Mutations in a nanobody designed against archaeal Rpo11

The starting design was a 124-residue nanobody (VHH) modelled against Rpo11, a subunit of the archaeal DNA-directed RNA polymerase. It sat with its CDR3 loop along the edge of a target strand and against a neighbouring helix, with CDR2 alongside.

Target sequence: MKLEFLKDEKNHLEAIMHGEDHSFPNALREKLSAAKGVEFVAVTREHPTAADPKLVLKTKGKDARAVLADAIKELQKDARTFASSMKRHV

Starting nanobody: QVQLVESGGGLVQTGDSLRLSCAASGRTLSGYVVGWFRQAPGKERELVAAISRNGDFTYYADFAKGRFTISRDNAKNMLYLRMSSLKPEDTAVYYCAASKRKPIIIDEDDWDYWGQGTQVTVSS

Modelled complex:
């Protein structure tokens, strides 16, 4: 995944997420929607089949880049936990 | 449970202004993210404007910025959308909606309560 920032302000991020399918951007939106300090989160596409998804994140009382970084870290941790569970077979 | 009823739609001309109203009953809206969606024929519903649970943040879709204003009246348990400089492409059914989620989220699937909709038609 590569992020192209269209806006990178303390409480307002807008970034294109290059090289992703639907599952990662949707999972990231769900993590961000539950995070403290998030006032607005959206994942949008100008064209459903041709455009990379755009993340819009607005925060209050927390730095937007830190909130985003923590959410990505949480997704990476969740992916590792899921993989470990499958090895244990139950 | 929250019941939402929209009103104020109608037929107007390009350049006109219109105010939509949404009356809530059953529960106060103060604990919810609330907003307006619209759906043009053959299109998906899209978020027009929303206001956060505590009122500190508003969201406007790009097509609405500078033309539309969302507001609420806590004493009357009402939500409003003032639309100005209306264009034919604003023609749609407009829905009042409320969400239990903490942030404003644009996906309609994350909104829990919906009105029946009010038609806005803008002629050229």
């Amino acid at each position: 995944m590569k992020l192209e920032f269209l806006k990178d302000e303390k409480n307002h991020l807008e970034a294109i997420m290059h090289g992703e399918d639907h599952s990662f951007p949707n999972a990231l939106r769900e993590k961000l929607s539950a995070a403290k300090g998030v006032e607005f989160v959206a994942v949008t596409r100008e064209h459903p089949t041709a455009a990379d998804p755009k993340l819009v994140l607005k925060t209050k009382g927390k730095d937007a880049r830190a909130v985003l970084a923590d959410a990505i870290k949480e997704l990476q941790k969740d992916a590792r936990t899921f993989a470990s569970s499958m090895k244990r077979h139950v | 449970q929250v019941q939402l009823v929209e009103s104020g739609g109608g037929l107007v001309q390009t350049g006109d202004s219109l105010r939509l109203s949404c009356a809530a009953s059953g529960r106060t809206l103060s604990g919810y993210v609330v907003g307006w969606f619209r759906q043009a024929p053959g299109k998906e519903r899209e978020l027009v404007a929303a206001i956060s649970r505590n009122g500190d943040f508003t969201y406007y879709a790009d097509f609405a910025k500078g033309r539309f204003t969302i507001s609420r009246d806590n004493a009357k348990n009402m939500l409003y959308l003032r639309m100005s400089s209306l264009k034919p492409e604003d023609t749609a059914v407009y829905y009042c909606a409320a969400s239990k989620r903490k942030p404003i989220i644009i996906d309609e699937d994350d909104w829990d309560y919906w009105g029946q909709g009010t038609q806005v038609t803008v002629s050229s």

Numbering runs sequentially along each chain and follows no antibody scheme. In CDR3, I104 made backbone hydrogen bonds with target E39 and V41 and rested on target F40, flanked by the binder's P103 and I106. Binder R101 and D107 formed salt bridges with target E30 and R29, respectively. In CDR2, D56, F57 and Y59 met target K60, E39 and F40, in that order. All structures were predicted, and every effect came from comparing computed interfaces, with nothing measured. Each mutant was made from the baseline, the best design up to that point, and judged against it.

The first mutant was S52I+F57Y+I104Y. Binder S52 had only grazed target E39, F57 had leaned on it, and I104 had paired with the strand edge. The combination was predicted to weaken binding. It could not be placed reliably on the target, so no new contacts were available to explain the loss.

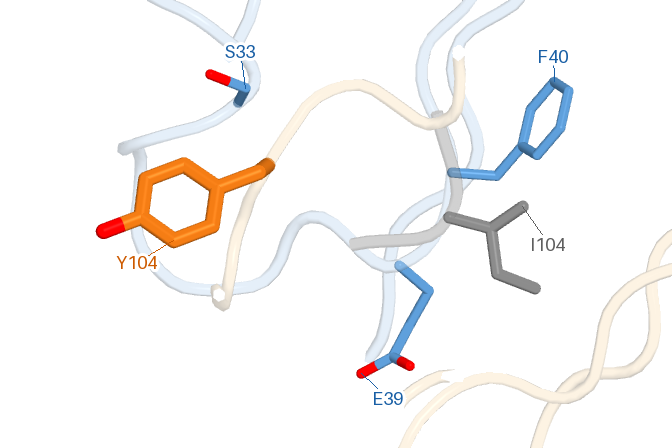
I104Y laid onto the earlier pose near target S33, E39 and F40, with the old side chain gray, the new one orange and target residues blue. Here and below, any dashes link polar atoms that lie close in one sampled model; a bond that most other predictions lack is treated as absent in the text.

Y59R+I105L+D110G changed a tyrosine lying on target F40, an isoleucine brushing target R29, S33 and V41, and an aspartate close to the similarly charged target E30. Predicted binding weakened, and the binder's position became uncertain. Losing the aromatic contact may have outweighed any relief of charge repulsion, though the mutations were not tested separately.

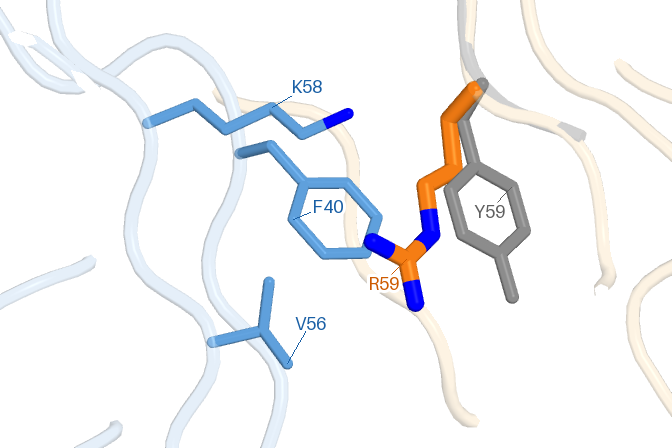
Y59R laid onto the earlier pose, with target F40, V56 and K58.

In F57V+Y59L+D107N, the rings against target E39 and F40 became aliphatic side chains, and the partner of target R29 lost its charge. This was predicted to weaken binding. No dependable complex emerged; reduced packing and removal of the salt bridge were both plausible causes.

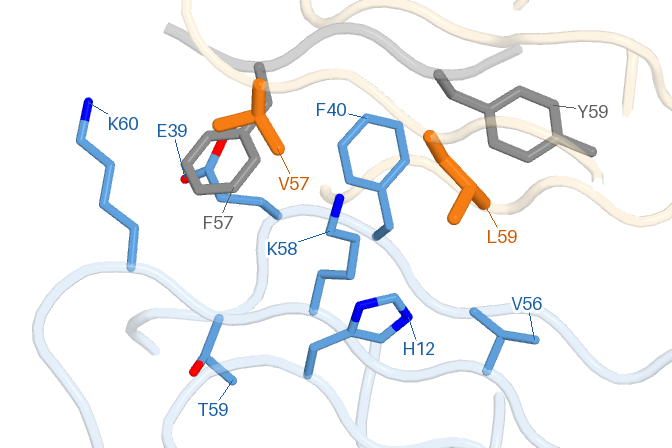
F57V+Y59L with target H12, E39, F40, V56 and K58.

D107Y altered only the aspartate paired with target R29. It too was predicted to weaken binding. The model gave no trustworthy placement, but tyrosine cannot form a salt bridge, and the result suggested that this charge pair helped hold the starting arrangement.

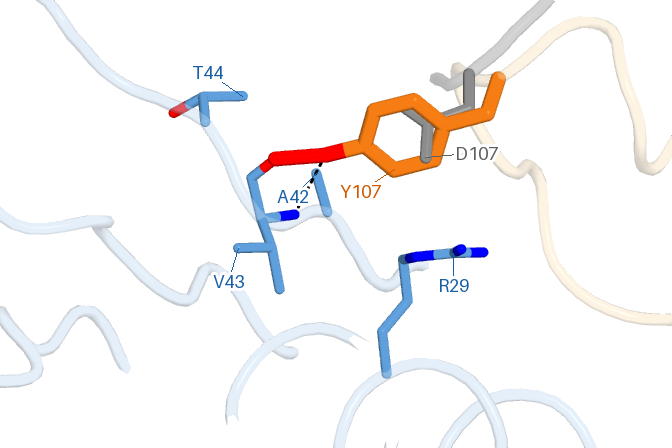
D107Y with target R29, A42, V43 and T44.

Next came D56P+R101I+P103F. Binder D56 had paired with target K60, R101 had bonded to target E30 and S33, and P103 had nestled against target S33, V38 and E39. Binding was computed to be weaker, with no settled pose. The lost charges, a constrained CDR2 backbone or the bulk at position 103 could each have contributed.

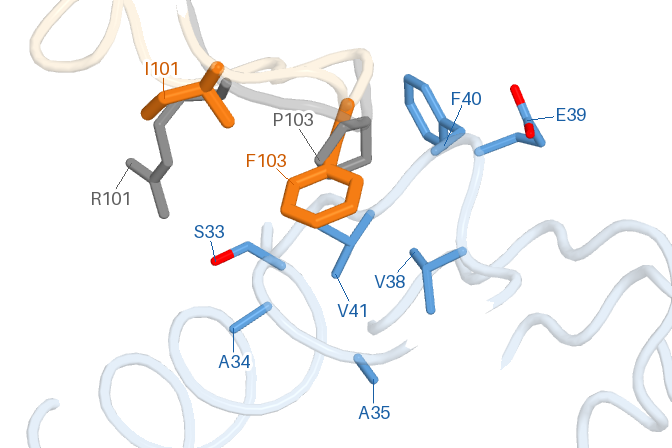
R101I+P103F laid onto the earlier pose, with target S33, V38, E39, F40 and V41.

S52N replaced the serine that scarcely reached target E39. The mutation was predicted to strengthen binding and was carried into the baseline. N52 formed a hydrogen bond to target E39, probably because its longer side chain brought an amide donor within reach of the carboxylate. The isoleucine tried earlier had offered no such donor.

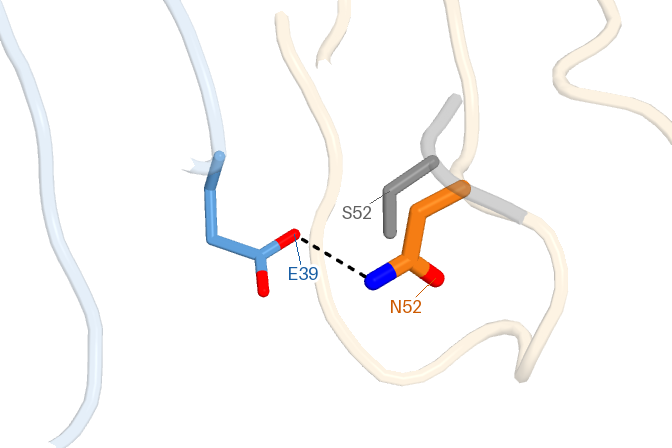
S52N with target E39.

On this baseline, I104F put a ring in place of the isoleucine that lay on target F40 and paired with the backbone of target E39 and V41. Predicted binding weakened greatly. The mutant had no reliable pose, perhaps because the loop, as it then sat, could not accommodate the ring.

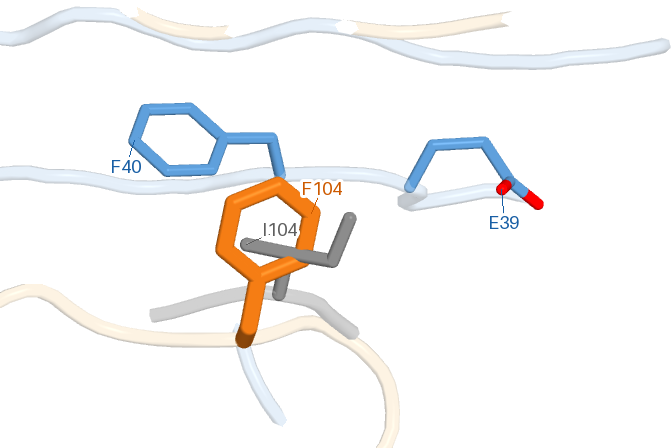
I104F with target E39 and F40.

I104L exchanged the same strand-pairing isoleucine for its isomer. This was also predicted to weaken binding greatly, and the placement was again uncertain. Since leucine differs mainly in its branching, shape appeared to matter here beyond hydrophobicity.

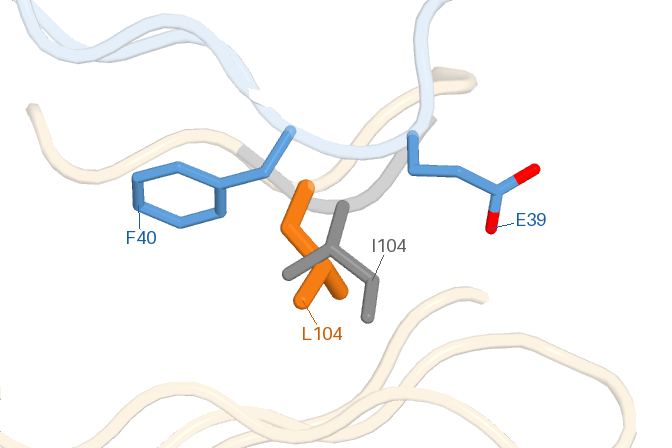
I104L with target E39 and F40.

K102E+I104F+I105T combined the phenylalanine at the strand edge with changes to two lightly engaged residues, K102 near target A35, K36 and G37, and I105 near target S33 and V41. Together they were predicted to strengthen binding, and all three entered the baseline. The pose shifted. E102 formed a salt bridge with target K60, while T105 remained peripheral. F104 lay against target E39 and F40, keeping the backbone bond to E39 but not to V41.

Elsewhere, binder F57 reached target H12, Y59 reached target V56, and D62 paired with target K54. The salt bridges from binder D56 and R101 were lost, as was the packing of F57 against target E39. Because I104F alone had been strongly disfavored, its effect evidently depended on its neighbours. Pairing target K60 with CDR3 instead of CDR2 may have favored a position with room for the ring.

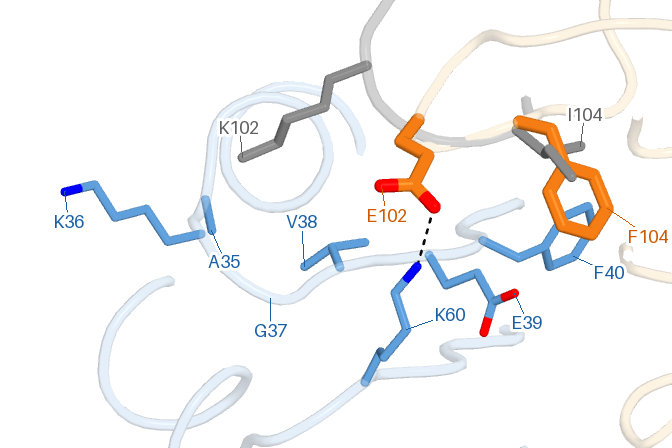
K102E+I104F with target A35 through F40 and K60.

Y59F+I106P changed the tyrosine against target F40 and V56 and the isoleucine against target F40 and A42. The pair was predicted to strengthen binding and was kept. F59 retained its contacts and added target T44, while P106 met the same partners as the isoleucine. Removing the hydroxyl may have let the ring settle onto this largely nonpolar surface, and proline may have stiffened CDR3, but neither effect was isolated.

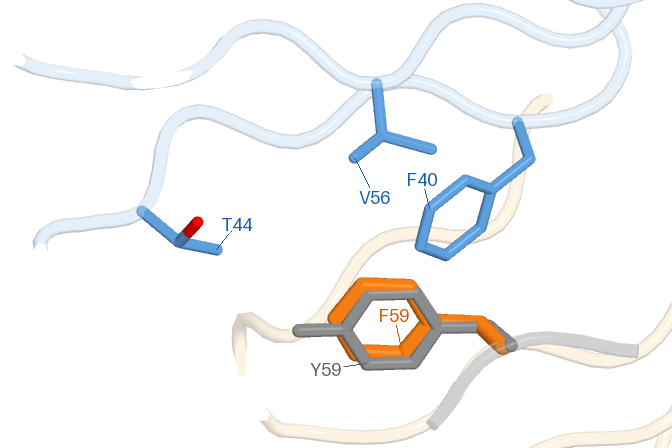
Y59F with target F40, T44 and V56.

F57M+F104M placed methionines where F57 now lay against target H12, F40 and K58, and F104 against target E39 and F40. A large weakening of binding was predicted. M57 touched target E39 and K58 but not H12 or F40, and binder F59 lost target T44. M104 stayed on target F40 and regained the backbone bond to target V41. Other contacts appeared, from binder L47 to target F40, D56 to target K60, and T58 to target K58. These apparently could not make up for the broad, rigid packing surfaces of the rings.

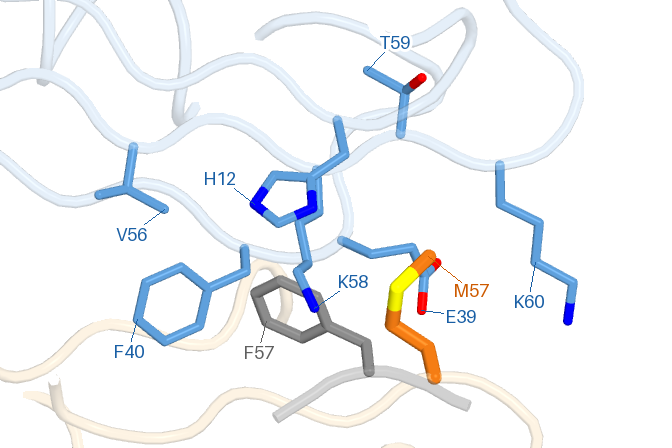
F57M with target H12, E39, F40, V56 and K58.

The same phenylalanines, both bordering target F40, were changed in F57I+F104W. Computed binding fell sharply, and no credible pose was found. Isoleucine may have covered too little surface at position 57, or tryptophan may have been too large at 104.

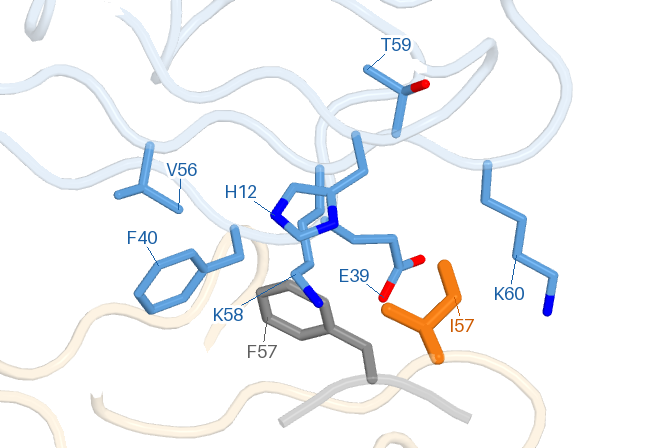
F57I with target H12, E39, F40, V56 and K58.

F59V+E102H+F104Y altered the ring against target F40, T44 and V56, the ring at the strand edge, and E102, which in this baseline only skimmed target V38, E39 and K60. The mutant was predicted to weaken binding greatly. Without a dependable placement the cause remained open, although the smaller side chain at 59 and the added hydroxyl at 104 might each have disturbed packing around target F40.

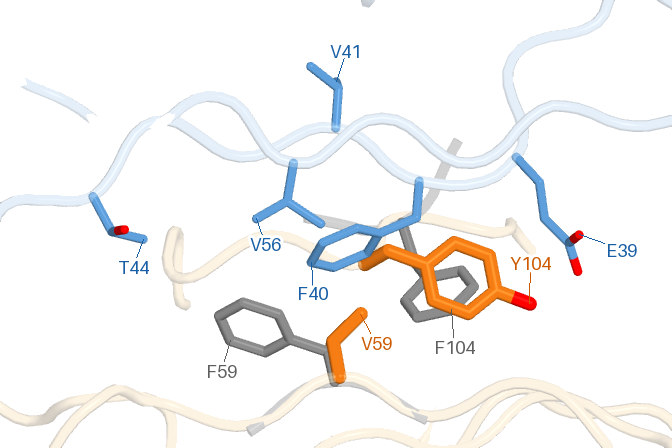
F59V+F104Y laid onto the earlier pose, with target E39, F40, V41, T44 and V56.

E102S+T105L+P106E replaced that same glutamate, the threonine lightly touching target F40 and V41, and the proline resting on target F40 and A42. Predicted binding was far weaker. The nanobody adopted a different pose, with S102 hydrogen-bonded to the backbone of target V41. L105 lay against target A42 and T44 and paired with the backbone of target V43, and E106 hydrogen-bonded to target T44 and the backbone of target R45. CDR3 seemed to have slid along the strand, into a position that was less favorable despite its new bonds.

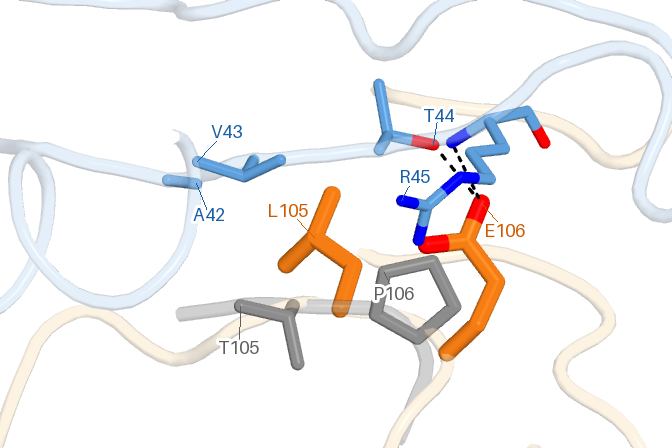
T105L+P106E with target A42 through R45, the old binder laid onto the new pose.

T28S changed a CDR1 residue that had no persistent contact with the target. Predicted binding was essentially unchanged, and the mutation was not kept. Serine likewise stayed clear of the target, consistent with a position outside the interface.

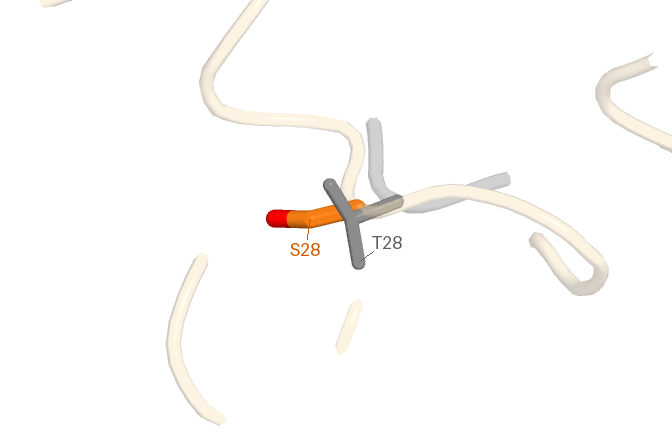
T28S, with no target residue near enough to draw.

Also in CDR1, V33A+V34M replaced two binder valines that had no lasting hold on the target. This mutant was predicted to strengthen binding and became the baseline. Neither new residue engaged the target, but binder N52 gained packing against target E39, and P103 against target F40. Meanwhile, binder R53 approached the similarly charged target K60, and the salt bridges from binder D62 and K65 to target K54 and E14 disappeared. The contacts did not clearly explain the gain; an indirect adjustment of the neighbouring loops was one possibility.

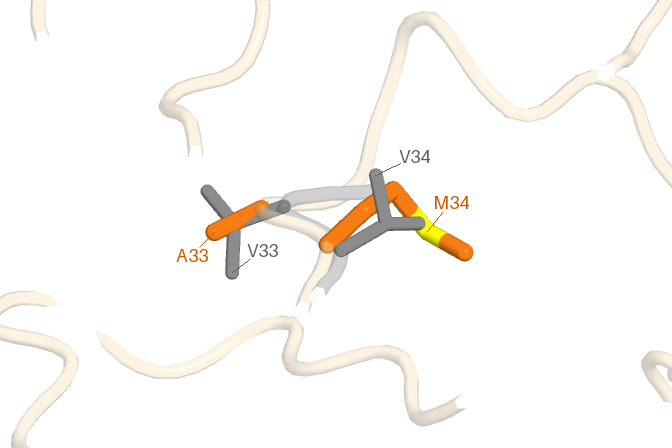
V33A+V34M, with no target residue near enough to draw.

F57R+P103T changed the ring against target H12, F40 and K58 and the proline fitted against target S33 and V38 through V41. It was predicted to weaken binding greatly, leaving no well-defined complex. Arginine may have been repelled by target K58, and threonine may have lacked the compact shape and backbone constraint of proline.

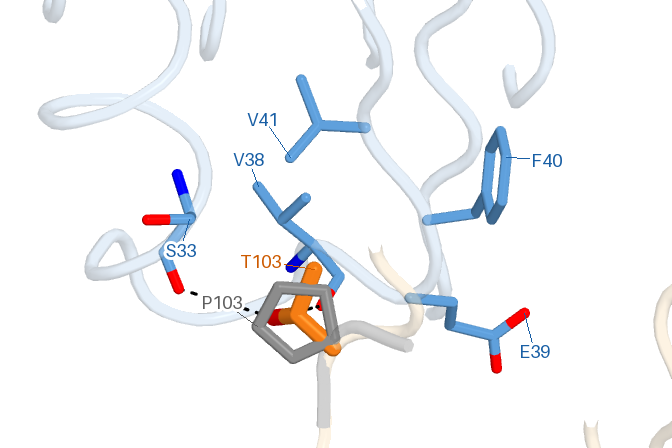
P103T with target S33, V38, E39, F40 and V41.

F57H+E102L+F104I made the ring at 57 polar, removed the glutamate that was again paired with target K60, and restored isoleucine where F104 met target E39 and F40. Binding was predicted to be much weaker. H57 hydrogen-bonded to target E39 and left its former partners, L102 made only glancing contact, and I104 recovered the backbone bond to target V41. Binder T58 and D62 gained bonds to target K58 and K54, but F59 lost target T44 and P106 lost target F40. As with the methionines, added polar bonds seemed a poor exchange for the lost packing, and the missing charge at 102 may also have counted.

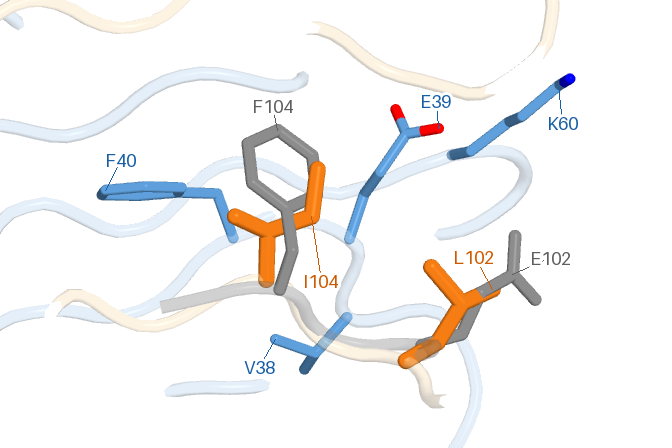
E102L+F104I with target V38, E39, F40 and K60.

The best design overall was V33A+V34M+S52N+Y59F+K102E+I104F+I105T+I106P. It was predicted to bind far more strongly than the starting nanobody, and its interface was modelled with confidence.

Final nanobody: QVQLVESGGGLVQTGDSLRLSCAASGRTLSGYAMGWFRQAPGKERELVAAINRNGDFTFYADFAKGRFTISRDNAKNMLYLRMSSLKPEDTAVYYCAASKREPFTPDEDDWDYWGQGTQVTVSS

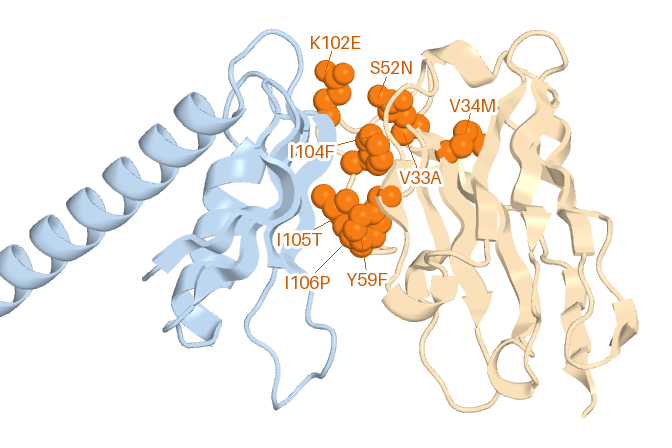
The whole final complex, with the target pale blue, the binder pale orange and the side chains that differ from the start as orange spheres.

Against this target, the predictions favored surrounding target F40 with rigid, nonpolar side chains: phenylalanines at binder positions 57, 59 and 104, and prolines at 103 and 106. These also covered target H12, S33, V38, A42, T44 and V56. At the rim, they favored a hydrogen-bond donor, asparagine, at 52 for target E39, and an acidic residue at 102 for target K60. Only S52N was isolated as a gain, so the other mutations are best carried in their groups: E102 and T105 with F104, F59 with P106, and A33 with M34 away from the contact surface.

The predictions disfavored combinations that replaced the phenylalanines with aliphatic, polar or larger side chains, or that removed either proline. In the starting pose, they also disfavored replacing binder D107 with tyrosine, or I104 with leucine or phenylalanine alone. Additional hydrogen bonds and salt bridges did not improve predicted binding when they came at the cost of the packing around target F40.